# Designing an antibody Fv against an HPr family protein

The target was an HPr family phosphocarrier protein from Bacillota.

Target sequence: MADTVQKKIAFENADAAVEFVNRVQQFPFDVDLKARNMRIDAKSLLGVLSICEEKNIEVEAFGTSDEFVELLAEYTA

Starting antibody Fv: VH: EVQLVESGGGLVQPGGSLRLSCAASGFTFSDLYMNWVRQAPGKGLEWVGQIDNKADGYTTHYAESVKGRFTISRDDSKNSLYLQMNSLKTEDTAVYYCARGRGVLTRRIDYWGQGTTVTVSS VL: DIVMTQTPLSLSVTPGQPASISCKSSQSLEVLLGLAALNWVLQKPGQSPQRLIYEVSRRVSGVPDRFSGSGSGTDFTLKISRVEAEDVGVYYCMQSLEFPTFGQGTKLEIK

The two are predicted to dock like this:
């Protein structure tokens, strides 16, 4: 019974992906990135860097907050 | 909230068999790799094995100490992970933990269950 | 198999004082420059293990900032800047470059 948030995002470059990971890791709920038929832990820098150049990245989060919604808006494609 | 609840532990004689279960909730079970980790009394943690997610074909991997005797399986429709233990030895005595793996490096463990105790003794 | 070696195996610390735990791996855990597959796990008395730090220095949400991780290659350190009573337990380093292996554990006690 978890609230799920879904949103399309894109990273301008690898530095933007690093910033995203650093900010997302603060949230207590699971956050996944889906790209190229892969599901990646959004809190893992190793994972996110492996797909950060993809055009079609979807966030799937198993929780939310005002701060999280604002974060996603900064990266919305 | 992620929850992992193990069950099925007990007392068994050497050479015997036992089947452990782990009930998972709070995440999309079929997307995650699942692990068993054990801890012998007064000892440290030891990885037992892993089963891959649906996308990677449910492939299983085992520590050498249990290969051929233990079998990991899962039923994604029941959000359940299983460990079939055969030909048990006294050195298999331990608390057995169900553990979740995620990320690109699917071997990382981020959540652990409460554990279930297996005692192999005459 | 990647062997993980922790030192010390036991610490007794006065509350409020710092603690430091070393973990050394038998081969490099580096995946990218400055990025390694090294994790720290705490098992409090009577409880199951819980994650503290992943990717060397990244604290899991809810872990106090008095916990910090550092290191590279084969040498890693967990530091607690001011030990509190709730920090007692056994600390394990764990590599996740391959199938996981754990250090022997470091038991932290309050004296």
């Amino acid at each position: 019974m978890a609230d799920t948030v879904q949103k399309k995002i894109a990273f301008e470059n690898a530095d933007a992906a690093v910033e995203f990971v650093n900010r997302v890791q603060q949230f207590p709920f699971d956050v996944d990135l889906k790209a190229r038929n892969m599901r990646i832990d959004a809190k893992s820098l190793l994972g996110v860097l492996s797909i950060c150049e993809e055009k079609n990245i979807e966030v799937e989060a198993f929780g939310t907050s005002d701060e999280f919604v604002e974060l996603l808006a900064e990266y919305t494609a | 909230e992620v929850q992992l609840v193990e069950s099925g532990g007990g007392l068994v004689q050497p050479g015997g068999s036992l089947r452990l279960s782990c009930a998972a909730s709070g995440f999309t079970f079929s997307d995650l790799y699942m692990n068993w980790v054990r801890q012998a009394p007064g000892k440290g943690l030891e990885w037992v094995g892993q089963i891959d997610n649906k996308a990677d074909g449910y492939t299983t991997h085992y520590a050498e100490s249990v290969k051929g005797r233990f079998t990991i399986s899962r039923d994604d429709s029941k959000n359940s992970l299983y460990l079939q233990m055969n030909s048990l030895k006294t050195e298999d005595t331990a608390v057995y933990y169900c553990a979740r793996g995620r990320g690109v490096l699917t071997r990382r463990i981020d959540y652990w269950g409460q554990g279930t105790t297996v005692t192999v003794s005459s | 198999d990647i062997v993980m070696t922790q030192t010390p195996l036991s610490l007794s610390v006065t509350p409020g004082q710092p603690a430091s735990i070393s973990c050394k791996s038998s081969q490099s855990l580096e995946v990218l420059l400055g990025l390694a597959a090294l994790n720290w796990v705490l098992q409090k008395p009577g409880q199951s293990p819980q994650r503290l730090i992943y990717e060397v220095s990244r604290r899991v949400s809810g872990v106090p900032d008095r916990f910090s991780g550092s290191g590279s290659g084969t040498d890693f350190t967990l530091k607690i800047s001011r030990v509190e009573a709730e920090d007692v337990g056994v600390y394990y380093c764990m590599q996740s470059l391959e199938f996981p292996t754990f250090g022997q554990g470091t038991k932290l006690e309050i004296k």

Residues are numbered sequentially along each chain. The target's site comprised a hydrophobic helical patch (L45, L46, L49), an acidic cluster (D30, D32, D41) near R39, and a largely polar edge (N22, Q25, Q26, P28). The heavy chain faced the charged region, and the light chain faced the patch and the edge.

All structures here, and all gains, losses and neutral effects, were computational estimates rather than measurements. Each mutant was built from and compared with the parent sequence, meaning the best design up to that point.

## 1. Heavy-chain R108Y and light-chain E55T

Applied to the parent sequence, heavy-chain R108Y with light-chain E55T was predicted to disfavor binding strongly. Heavy-chain R108 had formed a salt bridge with target D41, while light-chain E55 had hydrogen-bonded to target S44 and the backbone of L45 and L46. A carboxylate suits exposed backbone amides at a helix's start, and threonine probably could not substitute. However, the mutant had no reliable pose, and neither mutation was tested alone.

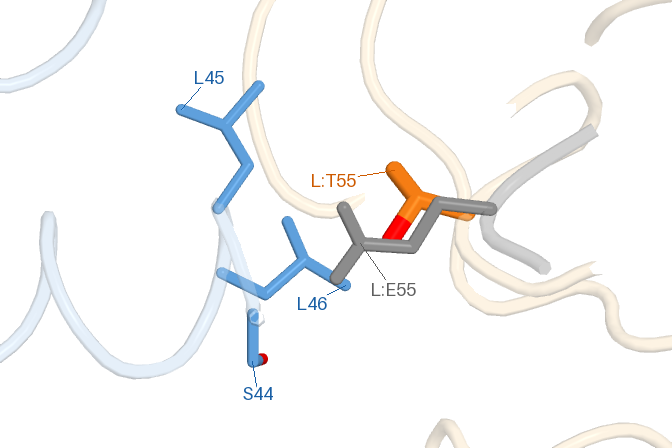
Light-chain E55T beside target S44, L45 and L46, with the old side chain gray, the new one orange and target residues blue. Here and below, any dashes link polar atoms that lie close in one sampled model; the text counts only contacts that most of the models share.

## 2. Light-chain V31M and L35F

Against the parent sequence, light-chain V31M with L35F likely lost heavily on predicted binding. In CDR-L1, V31 had rested against target L46, and L35 against target L45 and L46. Both replacements were hydrophobic but larger, so crowding was plausible, although no dependable model of the complex emerged to show it.

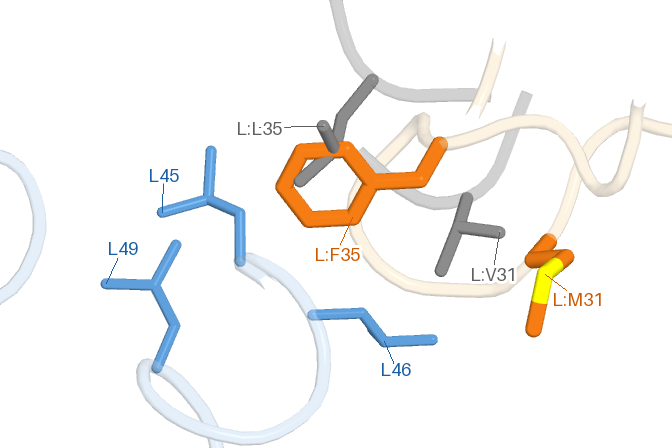
Light-chain V31M and L35F beside target L45, L46 and L49.

## 3. Light-chain V31W and E55L

Light-chain V31W with E55L was worth a look, because it severely impaired modelled binding. A bulky ring replaced the valine touching target L46, and leucine could not accept hydrogen bonds from target S44 or the neighboring backbone. Either could explain why the antibody could not be placed with confidence.

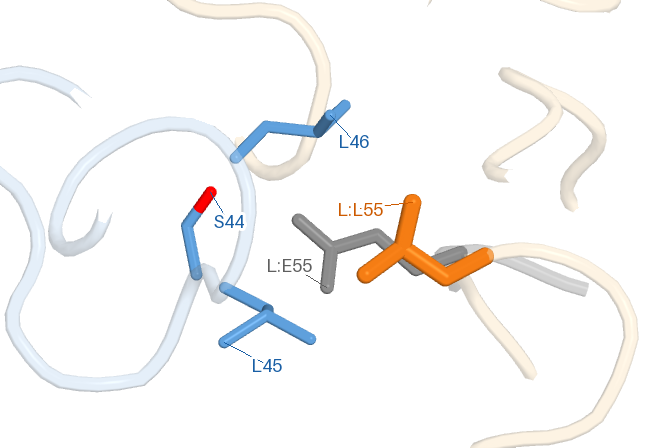
Light-chain E55L, laid onto the parent's pose, beside target S44, L45 and L46.

## 4. Heavy-chain R107N

Under heavy-chain R107N, interaction with the target was expected to be favored. Neither residue at this CDR-H3 position touched the target consistently, so direct contacts did not explain the gain. An effect on the shape or charge of this arginine-rich loop was possible. The mutant became the parent sequence.

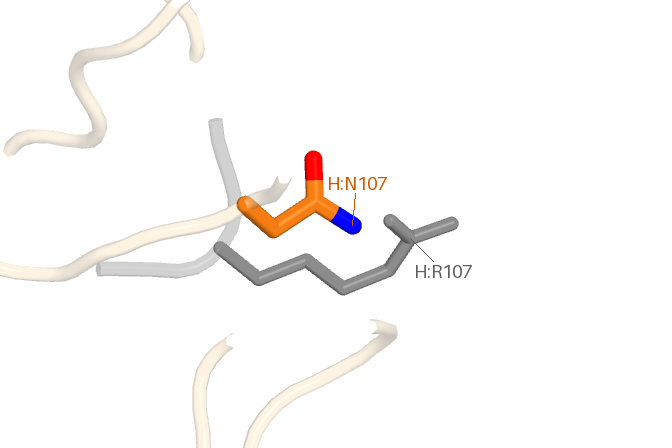
Heavy-chain R107N, with no target residue near enough to draw.

## 5. Light-chain R59S and S61D

Introduced into the parent sequence, light-chain R59S with S61D disfavored predicted binding. Light-chain position 59 kept its hydrogen bond to target Q25, which it made through its backbone. Position 61 lost its hydrogen bond to the backbone of target Q26, and the aspartate only grazed Q26 and P28. That loss, or the loop's more negative charge, may have been responsible.

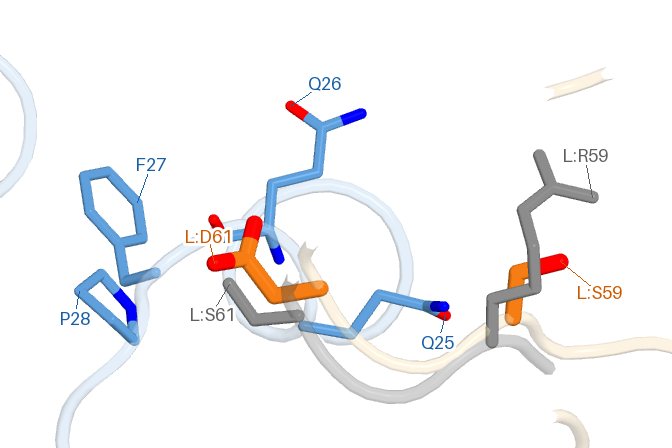
Light-chain R59S and S61D beside target Q25, Q26, F27 and P28.

## 6. Heavy-chain R108T and light-chain L97K

Against the parent sequence, heavy-chain R108T with light-chain L97K likely won on computed binding. Heavy-chain R108 no longer bridged to target D41 in this parent, and neither position held a steady contact before or after mutation. Elsewhere, heavy-chain R102 lost its salt bridge with target D30, so the contacts left the gain unexplained. Both mutations were carried forward.

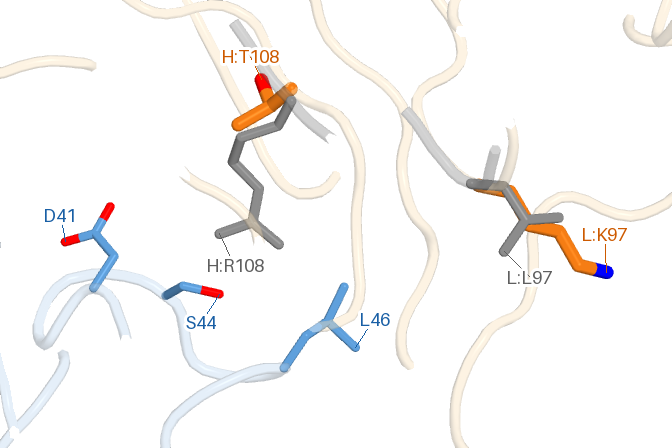
Heavy-chain R108T and light-chain L97K with target D41, S44 and L46.

## 7. Light-chain E55Y and R58T

Light-chain E55Y with R58T merited attention, because it greatly impaired predicted binding. Tyrosine removed the carboxylate beside target S44. Threonine replaced a long arginine that had hydrogen-bonded to target N22 and Q25 and leaned on L45. No trustworthy pose resulted, perhaps because CDR-L2 had given up polar contacts to both helical segments.

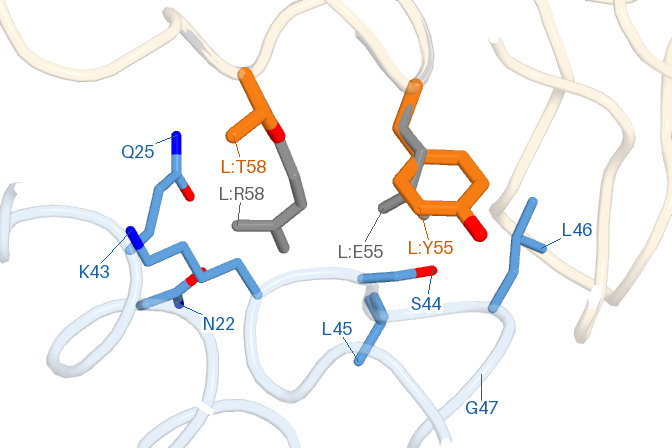
Light-chain E55Y and R58T, laid onto the parent's pose, near target N22, Q25, S44, L45 and L46.

## 8. Heavy-chain R100Q

Under heavy-chain R100Q, interaction with the target was predicted to be disfavored. The arginine had formed a salt bridge with target D30, whereas the shorter, neutral glutamine made no lasting contact. Among other shifts, heavy-chain Y111 gained a hydrogen bond to target D30 and light-chain S61 lost its bond to target Q26. The new contacts apparently did not repay the losses.

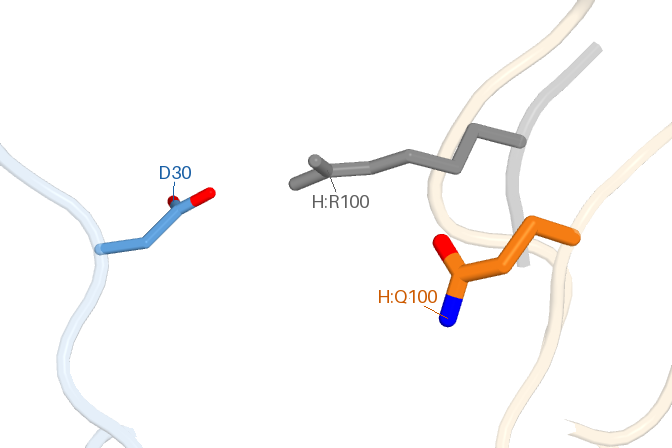
Heavy-chain R100Q beside target D30.

## 9. Heavy-chain R102L

Applied to the parent sequence, heavy-chain R102L disfavored modelled binding. Leucine still lay against target D41 but could not reproduce the arginine's salt bridges with D32 and D41. Heavy-chain R100 also lost its bridge to target D30, suggesting that the acidic cluster was left short of complementary charge.

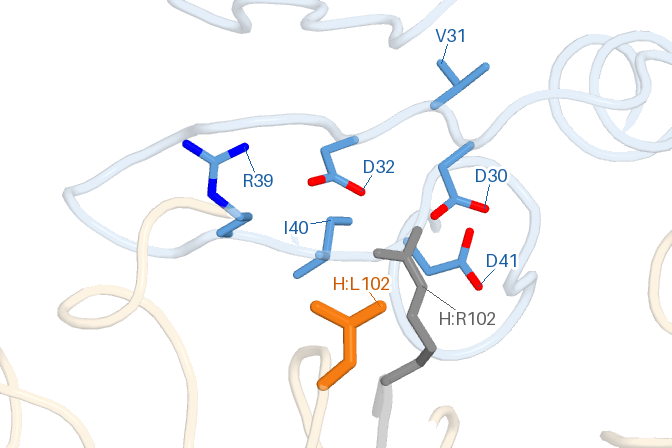
Heavy-chain R102L near target D30, D32, R39 and D41.

## 10. Heavy-chain V104L and light-chain L35M

Against the parent sequence, heavy-chain V104L with light-chain L35M likely lost on predicted binding. Heavy-chain L104 reached target M38 as well as I40, and light-chain M35 added target L49 to L45 and L46. Light-chain Y54, however, lost its packing against target Q25. Wider contact evidently did not ensure a better fit, though the cause remained unclear.

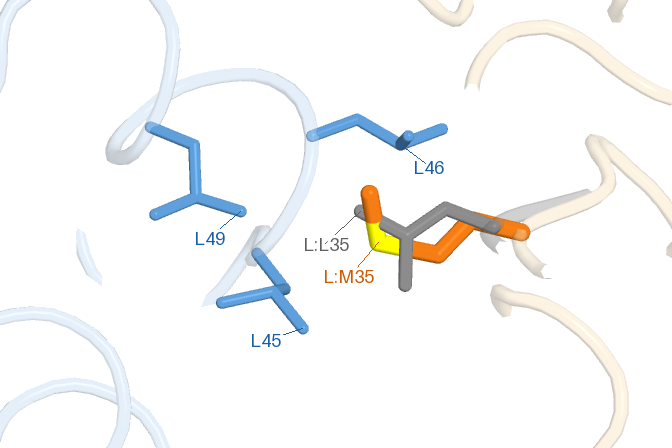
Light-chain L35M beside target L45, L46 and L49.

## 11. Light-chain V31M and A36V

Light-chain V31M with A36V deserved a look, because it sharply impaired computed binding. Methionine touched target L46 as valine had, and light-chain position 36 had no steady contact either way. Light-chain L32 lost its hold on target L46, hinting that added bulk had disturbed CDR-L1. Mutants 2 and 3 had also enlarged light-chain V31, but likewise never alone.

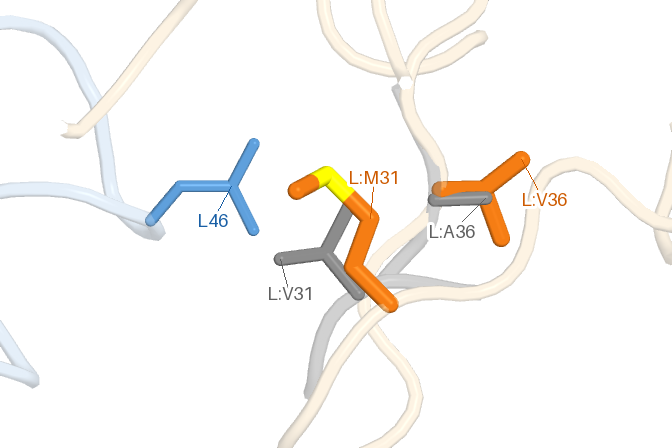
Light-chain V31M and A36V with target L46.

## 12. Light-chain L32F and S61Q

Under light-chain L32F with S61Q, interaction with the target was expected to be favored. The leucine had touched only target L46, whereas phenylalanine spread across L46, L49 and S50. Glutamine exchanged serine's hydrogen bond to the target Q26 backbone for packing against Q26 and P28. Either added surface may have outweighed the loss of light-chain E55's bond to the target L46 backbone. Both mutations entered the parent sequence.

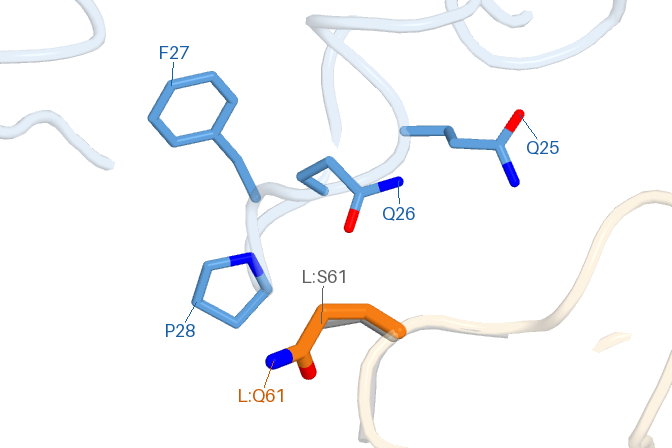
Light-chain S61Q beside target Q25, Q26, F27 and P28.

## 13. Light-chain F32I and Q61S

Made in the parent sequence, light-chain F32I with Q61S was predicted to disfavor binding. Isoleucine reached only target L46, and serine recovered its hydrogen bond to target Q26 at the expense of glutamine's packing. This near reversal of mutant 12 supported the value of that pair without separating its members.

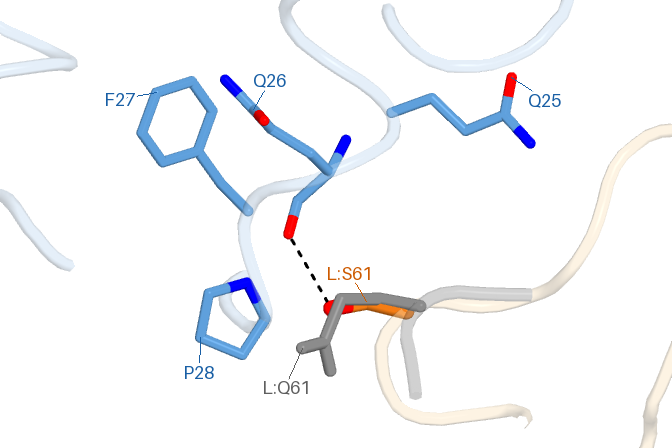
Light-chain Q61S beside target Q25, Q26, F27 and P28.

## 14. Heavy-chain R102E

Against the parent sequence, heavy-chain R102E likely lost by a wide margin on modelled binding. In this parent, the arginine formed salt bridges with target D30, D32 and D41. Glutamate abolished them and put a negative charge beside target D41. Repulsion probably explained why the penalty was greater than with neutral leucine.

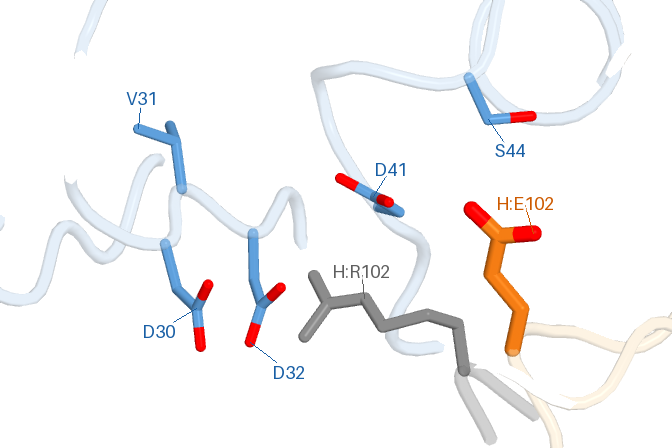
Heavy-chain R102E near target D30, D32 and D41.

## 15. Heavy-chain D31A

Heavy-chain D31A was worth a look, because it left predicted binding about the same. Alanine at this CDR-H1 position lost the salt bridge with target R39 but still rested against it. That bridge apparently contributed little, as can happen when charges give up water in order to pair. The parent sequence kept its aspartate.

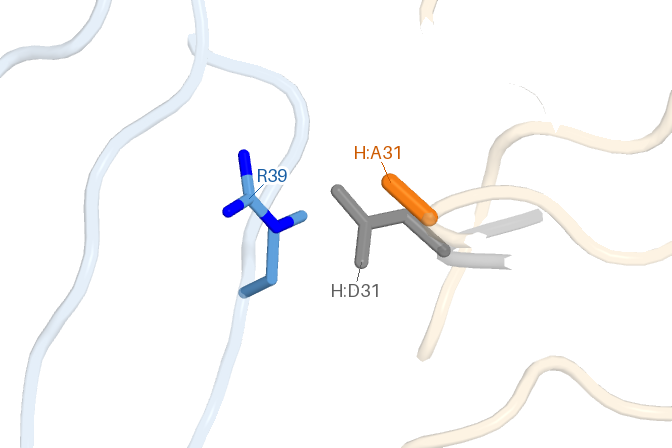
Heavy-chain D31A beside target R39.

## 16. Heavy-chain R102F and light-chain F32L

Under heavy-chain R102F with light-chain F32L, interaction with the target was expected to be essentially unaffected. The salt bridges of heavy-chain R102 and R100 disappeared, but the new ring lay across target D32, R39, I40 and D41. Light-chain L32 retained target L46 and L49 but not S50. Broad aromatic packing may have compensated for lost charge where leucine in mutant 9 could not, although the paired mutation blurred that comparison. Neither mutation was kept.

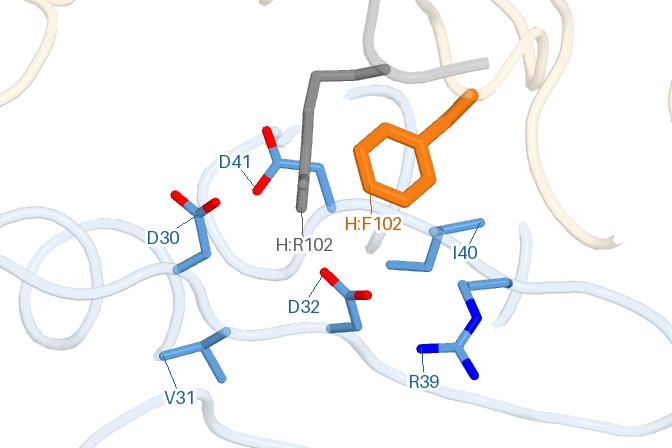
Heavy-chain R102F near target D32, R39, I40 and D41.

## 17. Heavy-chain F27K and T106I

Applied to the parent sequence, heavy-chain F27K with T106I disfavored computed binding. The phenylalanine had only brushed target D30, and lysine instead met target F62. Isoleucine lost threonine's faint contact with target S44 and L46. These small changes explained little, though removing an aromatic residue that often supports CDR-H1 may have mattered.

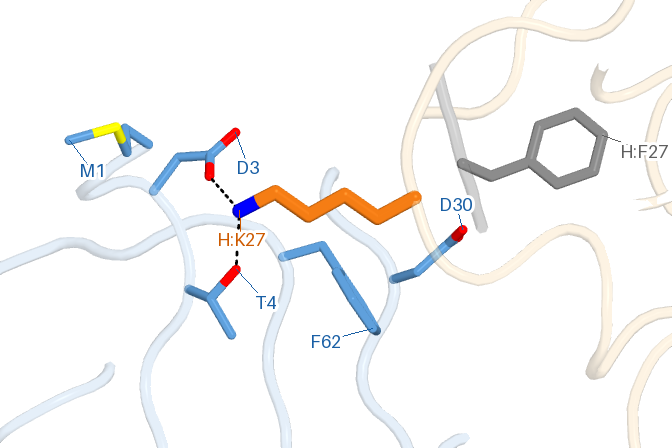
Heavy-chain F27K near target M1, D3, T4, D30 and F62.

## The resulting design

The best design was mutant 12, which carried heavy-chain R107N and R108T and light-chain L32F, S61Q and L97K. Its predicted binding was far better than the starting design's, and its interface was modelled with confidence.

Final sequence: VH: EVQLVESGGGLVQPGGSLRLSCAASGFTFSDLYMNWVRQAPGKGLEWVGQIDNKADGYTTHYAESVKGRFTISRDDSKNSLYLQMNSLKTEDTAVYYCARGRGVLTNTIDYWGQGTTVTVSS VL: DIVMTQTPLSLSVTPGQPASISCKSSQSLEVFLGLAALNWVLQKPGQSPQRLIYEVSRRVQGVPDRFSGSGSGTDFTLKISRVEAEDVGVYYCMQSKEFPTFGQGTKLEIK

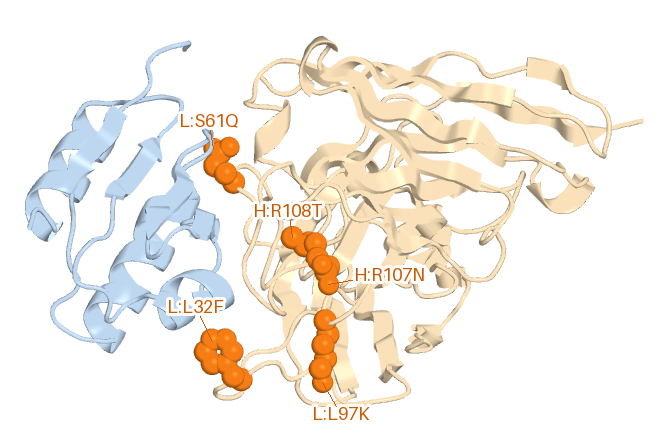
The final complex, with the target pale blue, the binder pale orange and side chains that differ from the start as orange spheres.

## What this target wants from a binder

At the target's acidic cluster, the predictions favored arginine at heavy-chain positions 100 and 102. Glutamine at 100 and leucine at 102 were disfavored, and glutamate at 102 strongly so, while phenylalanine there was tolerated in a double mutant. The salt bridge from heavy-chain D31 appeared dispensable.

Over the target's leucine patch, the predictions favored aliphatic light-chain V31 and L35, with F32 as part of a pair with Q61 at the polar edge. They also favored keeping the hydrogen bonds of light-chain E55, a carboxylate, and R58, a long donor. Enlarging light-chain position 31 or replacing L35 or E55 looked best avoided, although all light-chain evidence came from double mutants.

Away from direct contact, the predictions favored heavy-chain N107, and heavy-chain T108 together with light-chain K97, for reasons the contacts did not reveal.